Designing a minibinder against the sulfur reduction protein DsrE

The binder covers a patch of DsrE, from the Terrabacteria group, where a helix lies beside the C-terminal strand. The patch offers hydrophobic side chains, several arginines, and strand backbone available for hydrogen bonds.

Target sequence: MDSQRVKIAFLIITDDVQRATPGLVMATRLKVNRGADVRVLFFGPGVKLASSGAIDEQLTAMREAGLVPTACTANADQYGVRAEIDSRPIERLAAGAEVAAYATEGYTVLSF

Starting binder, 63 residues: SEEAEELFEILEEVIDMGKEFNVKFTISPEALEFIKKKNPELYEAIMQYKKEFDEKLAKKKKN

Backbone model:
Amino acid sequence: MDSQRVKIAFLIITDDVQRATPGLVMATRLKVNRGADVRVLFFGPGVKLASSGAIDEQLTAMREAGLVPTACTANADQYGVRAEIDSRPIERLAAGAEVAAYATEGYTVLSF
Amino acid sequence: SEEAEELFEILEEVIDMGKEFNVKFTISPEALEFIKKKNPELYEAIMQYKKEFDEKLAKKKKN
Repeated sequence: MDSQRVKIAFLIITDDVQRATPGLVMATRLKVNRGADVRVLFFGPGVKLASSGAIDEQLTAMREAGLVPTACTANADQYGVRAEIDSRPIERLAAGAEVAAYATEGYTVLSF
Repeated sequence: SEEAEELFEILEEVIDMGKEFNVKFTISPEALEFIKKKNPELYEAIMQYKKEFDEKLAKKKKN
């Protein structure tokens, strides 16, 4: 039972790779080095970034650390990038429900 | 609690990485309220980090 692990969610909203990459590195380090309960959610323009190939190295690093990020289905449809997201180690979901779950489950949310 | 202290240590590490990477981020309002109540020194460090980052960004945008 992991009920005592610190819960941290990384919400990646930016489409700027220079802003997003540090957040993804932080998430990976916390997962690996502290065993924290880490979530990563791509939302808004962040979904476009995740689909673009620009952060594929970071997606690989997260997968290797056992951290599978999620992405907003509505935004993927909005940007026409559902196929690109689905070709990557990213799970699509309803972002509104996911963000609400972060609040009810006690996640500290960091937004980039 | 022990979970709260671990959260504070993690947030200190995140702030240090934010300075190292020169990246802006925000913390959820609920978490900020908890930090302000339980660890006001860390709360002030978070606020100072954000202020210093915003000042750096303003200087970077000047002609």

All structures and binding outcomes here come from computation, and none has been measured at the bench.

The binder's first helix lies across target V6, L30, M26 and P22, with glutamates facing target R34. The following loop runs along the target strand from V109 to F112, and the second helix reaches target T108. Each round modifies the running best, which is initially this design.

Round 1 makes the replacement F25D in the binder's loop, and the predicted effect is strongly negative. F25 rests against target L110 and F112, whereas the aspartate variant cannot be placed reliably on the target. Putting a charge against that hydrophobic surface is the likely problem.

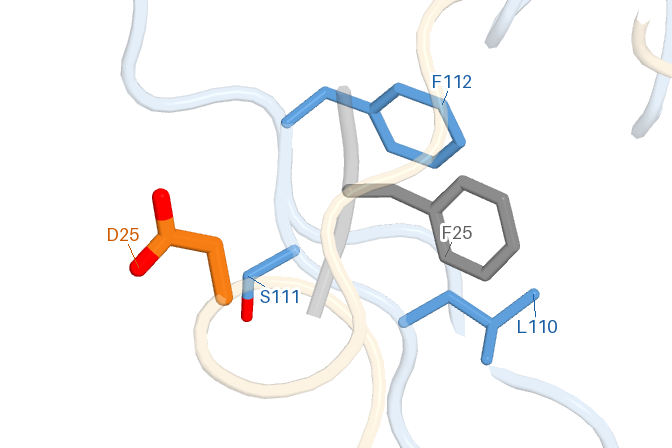
F25D overlaid on the earlier design's pose near target L110, S111 and F112, with the old side chain gray, the new one orange and target residues blue. Throughout, dashed lines are the polar contacts of just the one model drawn; the text counts only contacts that most of the models share.

Round 2 combines E6M and E13G, giving a far poorer predicted binder. Binder E6 normally touches target V6, and E13 forms a salt bridge with target R34. The variant has no dependable bound model. Losing the bridge or loosening the helix with glycine could matter, but neither replacement is isolated.

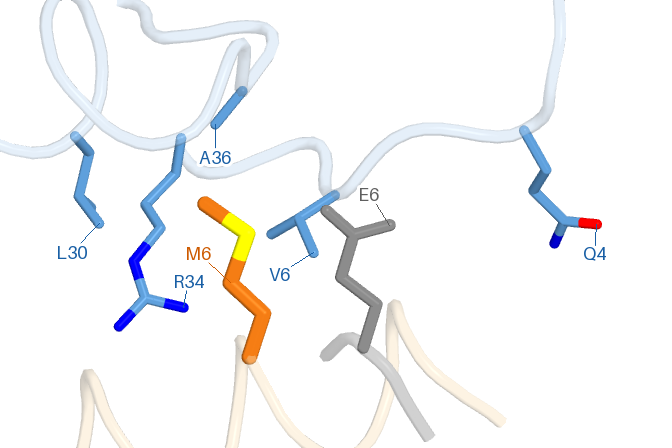
E6M with target Q4, V6, L30 and R34.

Round 3 tries E6Q with A31I, and the result is inferior by the score. Glutamine only grazes target Q4 and V6, where glutamate sat against V6. Isoleucine keeps alanine's contact with target T108. The looser fit at position 6 may be responsible, though extra bulk at 31 could also contribute.

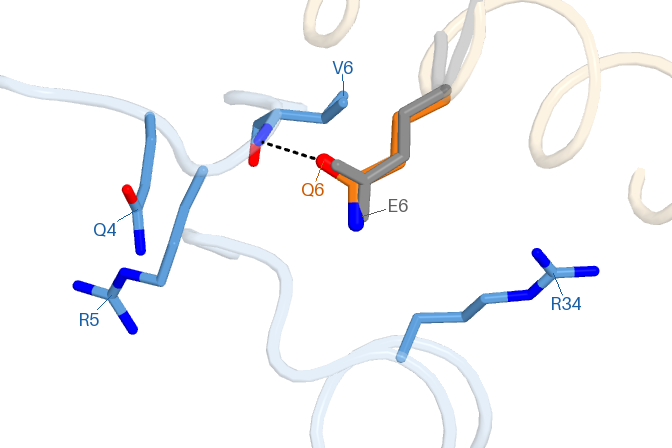
E6Q beside target Q4, R5, V6 and R34.

In round 4, S28A leaves predicted binding about the same. Alanine loses serine's side-chain hydrogen bond to the backbone of target V109, and binder A31 loses contact with target T108. Packing and backbone pairing with V109 survive, suggesting that the hydroxyl is dispensable. The replacement is not kept.

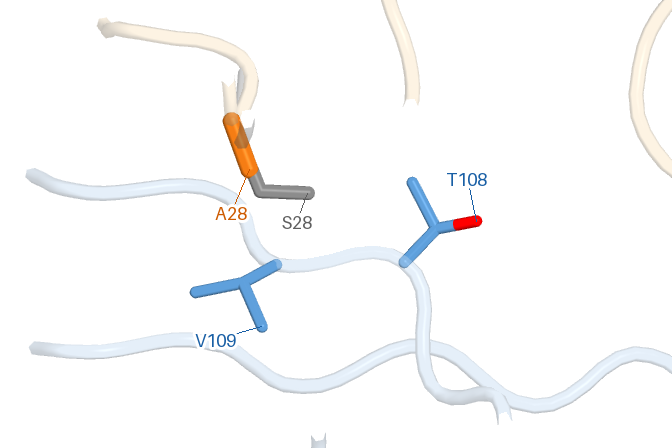
S28A next to target T108 and V109.

Round 5 pairs E9S with E13R and is predicted to destabilize the complex greatly. Both glutamates formed salt bridges with target R34. Now serine scarcely reaches it, and the new arginine sits near target R29. Binder V14 gains contact with target M26, while F21 and V23 lose some packing. Trading attraction for repulsion plausibly explains the drop.

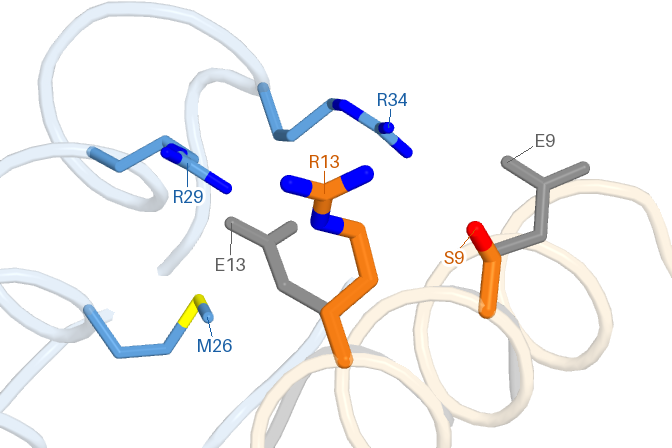
E13R and E9S near target M26, R29 and R34, with the old binder overlaid on the new pose.

Round 6 introduces E20Q and T26N, with an essentially neutral predicted effect. Position 20 gives up only a marginal contact with target R29. Position 26 still bonds to target S111 backbone to backbone, which asparagine can do as well as threonine. Packing gains and losses elsewhere may cancel, and neither replacement is kept.

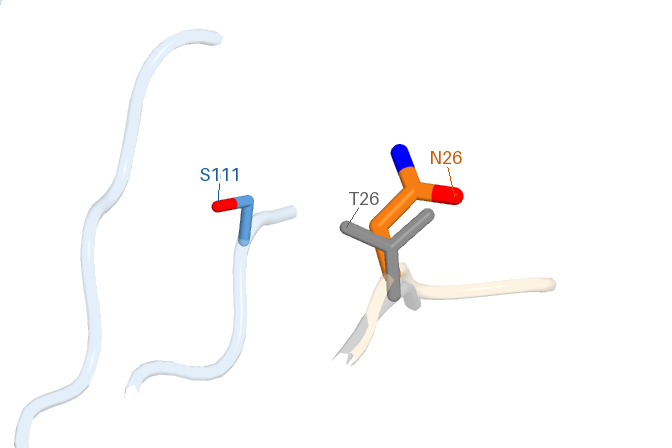
T26N beside target S111.

With E20F and F21A, the round 7 variant is predicted to bind much more weakly. Binder F21 had covered target P22 and V25, while E20 hardly met R29. No credible complex emerges. Removing the ring at 21 is a reasonable suspect, and adding one next door does not rescue the design.

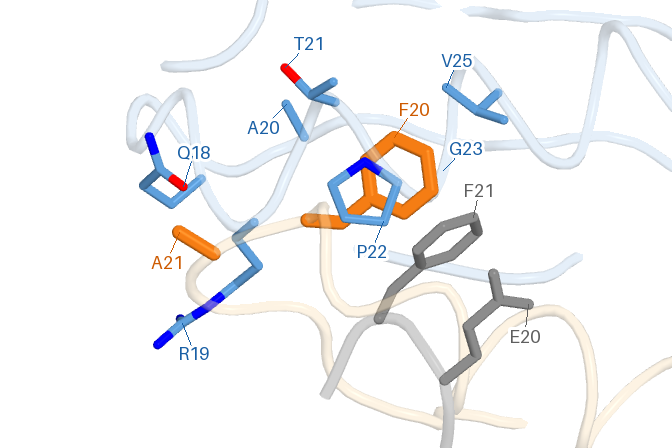
F21A and E20F overlaid on the earlier design's pose near target R19, P22 and V25.

Round 8 tests E3L, and the predicted effect is positive. Glutamate contacted only target Q4, whereas leucine lies against Q4, R5 and V6. A branched nonpolar side chain seems to fit this target loop more fully. The variant becomes the running best.

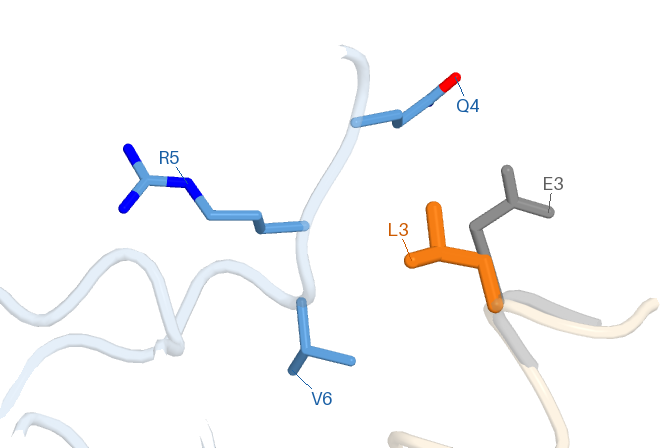
E3L with target Q4, R5 and V6.

Round 9 adds E9S and F25Y, producing a better predicted binder. Serine replaces the salt bridge to target R34 with a hydrogen bond, and tyrosine preserves the aromatic contact with target L110 and F112. Elsewhere, binder M17 reaches target L30 and E20 forms a salt bridge with target R29. The credit cannot be divided, but tolerance of serine here points toward E13R as the main trouble in round 5. Both replacements join E3L in the running best.

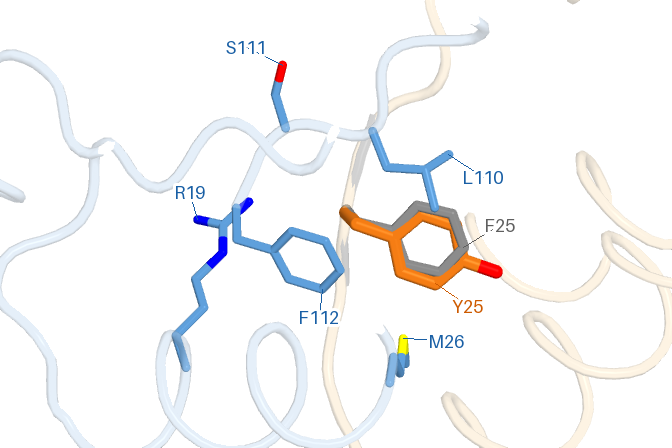
F25Y among target R19, M26, L110 and F112.

Round 10, M17F, is predicted to destabilize the complex. Methionine lay against target M26, R29 and L30. Phenylalanine keeps M26 and R29 but exchanges L30 for P22 and V25. Binder F21 loses target V25 and M26, and E20 loses its bridge to R29. The rigid ring appears to compete with its own neighbors for the surface.

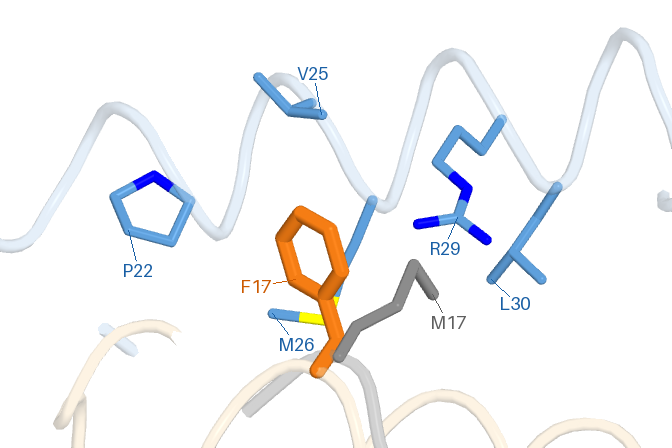
M17F against target P22, V25, M26, R29 and L30.

Round 11 brings G18M and K24G and comes out about level by the score. Glycine 18 only brushed target M26, while methionine reaches P22 and F112. Position 24 keeps its backbone hydrogen bond to target R19. Binder E13 and V14 gain contacts as M17 and E20 lose some, so the changes may offset each other. The running best stands.

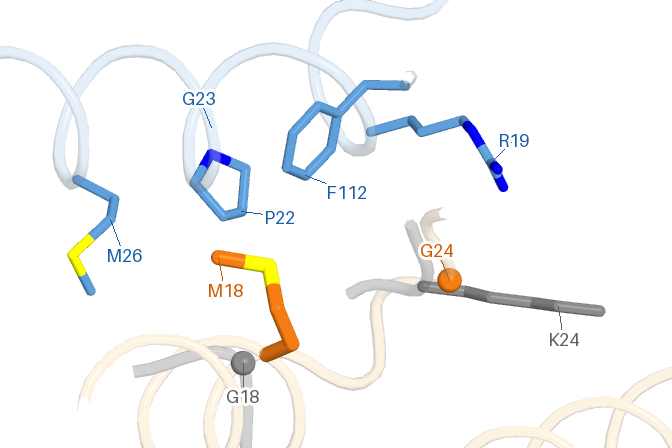
G18M and K24G near target R19, P22, M26 and F112.

Round 12 takes K24G alone, and predicted binding is practically unchanged. The backbone hydrogen bond to target R19 fades to glancing contact with R19 and F112, suggesting that neither this bond nor the lysine side chain contributes much. The replacement is not carried forward.

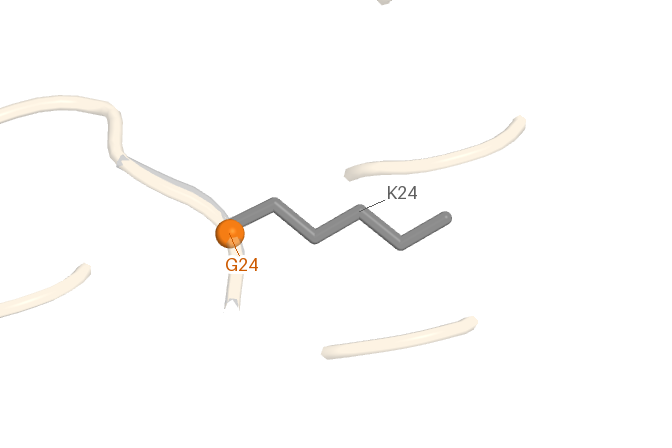
K24G, with no target residue close enough to be drawn.

Round 13 joins M17F to K24G, and the variant is far inferior by the score. As in round 10, the ring shifts toward target P22 and V25, binder F21 loses packing, and the E20 salt bridge disappears. Position 24 retains its bond to target R19. The contacts do not explain why the pair fares worse than M17F alone.

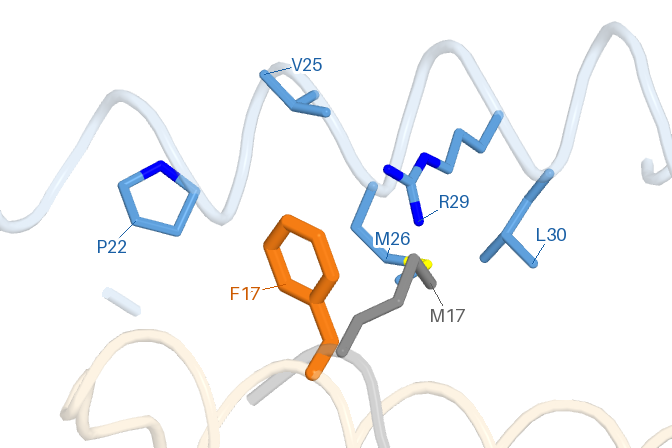
M17F in the paired variant, with target P22, V25, M26, R29 and L30.

For round 14, S9Y and V14Y, the predicted effect is strongly negative. Binder S9 had hydrogen bonded to target R34, and V14 had nestled against target L110. The variant has no trustworthy placement. Tyrosine may be too large for the valine's space, though either replacement could be responsible.

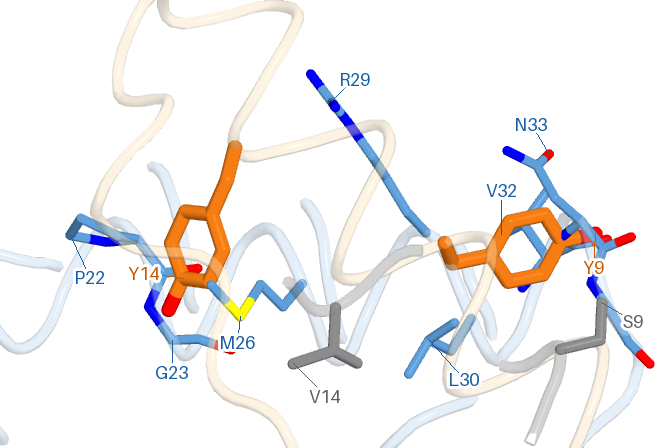
V14Y and S9Y overlaid on the earlier design's pose near target M26, R29, L30 and R34.

Round 15 uses E6L and E13L, and this design is predicted to bind far more weakly. In the running best, both glutamates form salt bridges with target R34, and E6 also touches V6. Leucine cannot pair with a charge, which may be why no convincing bound arrangement is found.

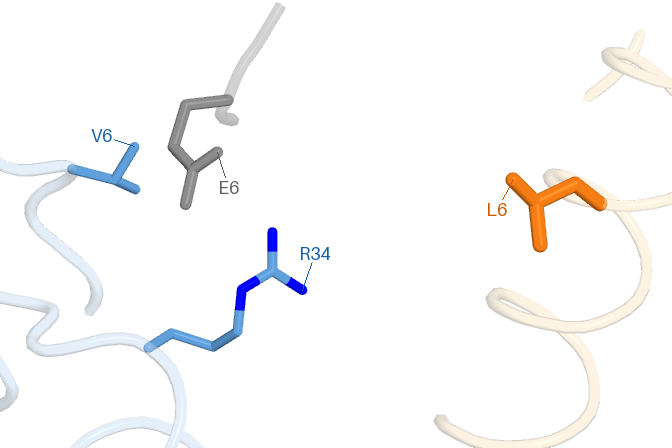
E6L overlaid on the earlier design's pose beside target V6 and R34.

In round 16, S9K with M17Y makes a much poorer predicted binder. Lysine loses serine's hydrogen bond and hardly meets the likewise positive target R34. Tyrosine behaves like phenylalanine at 17, leaving target L30 for P22 and V25 while binder E20 and F21 lose contacts. Both changes could plausibly hurt.

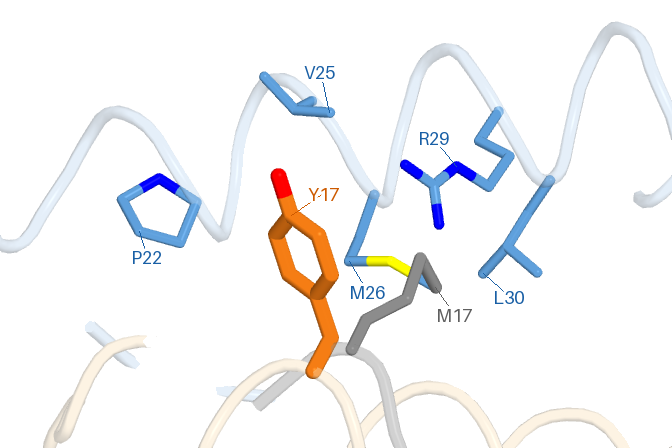
M17Y with target P22, V25, M26, R29 and L30.

Round 17 combines E6Q and T26G, which are predicted to destabilize the complex severely. Binder E6 had engaged target V6 and R34, and T26 had paired with the backbone of target S111. The variant's binding mode is uncertain. Glutamine removes a charge and glycine may make the loop too flexible, but their effects cannot be separated.

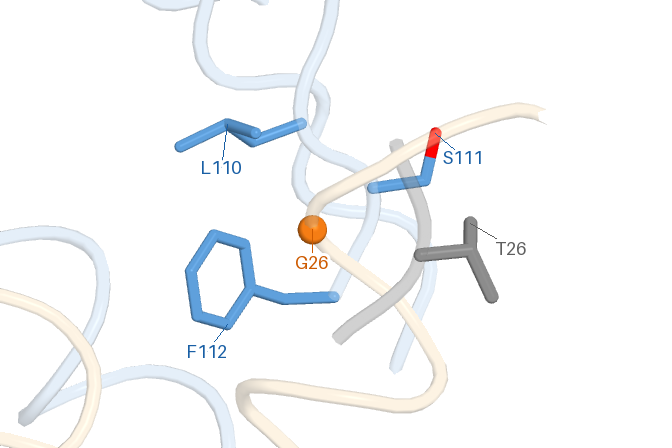
T26G overlaid on the earlier design's pose near target L110, S111 and F112.

The overall best is the round 9 design, carrying E3L, E9S and F25Y. It is predicted to bind more tightly than the start, and its interface is modelled with confidence.

Final sequence: SELAEELFSILEEVIDMGKEFNVKYTISPEALEFIKKKNPELYEAIMQYKKEFDEKLAKKKKN

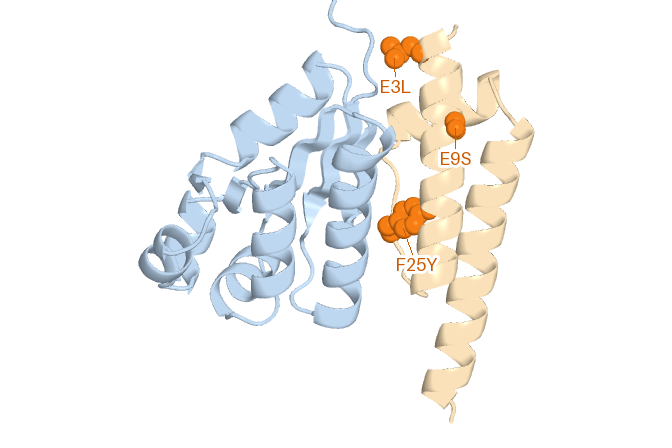
The whole final complex, with the target pale blue, the binder pale orange and side chains that differ from the start as orange spheres.

The predictions favor a closely fitted hydrophobic face with acidic partners for the target's arginines. On the binder's first helix, that means leucine at 3 against target Q4 to V6, aliphatic residues at 7, 10 and 14, flexible methionine at 17, and phenylalanine at 21 over target P22 and V25. Glutamates at 6 and 13 and serine at 9 engage target R34, while E20 meets target R29. In the binder's loop, they favor an aromatic ring at 25 against target L110 and F112, plus backbone pairing from 26 and 28 to target S111 and V109. Side chains at 24, 26 and 28 allow some variation.

The clearest things to avoid are aspartate at 25 and an aromatic ring at 17. On evidence from paired replacements only, the predictions also disfavor removing the acids at 6 and 13, adding positive charge at 9 or 13, enlarging 14, shrinking 21, or placing glycine at 26.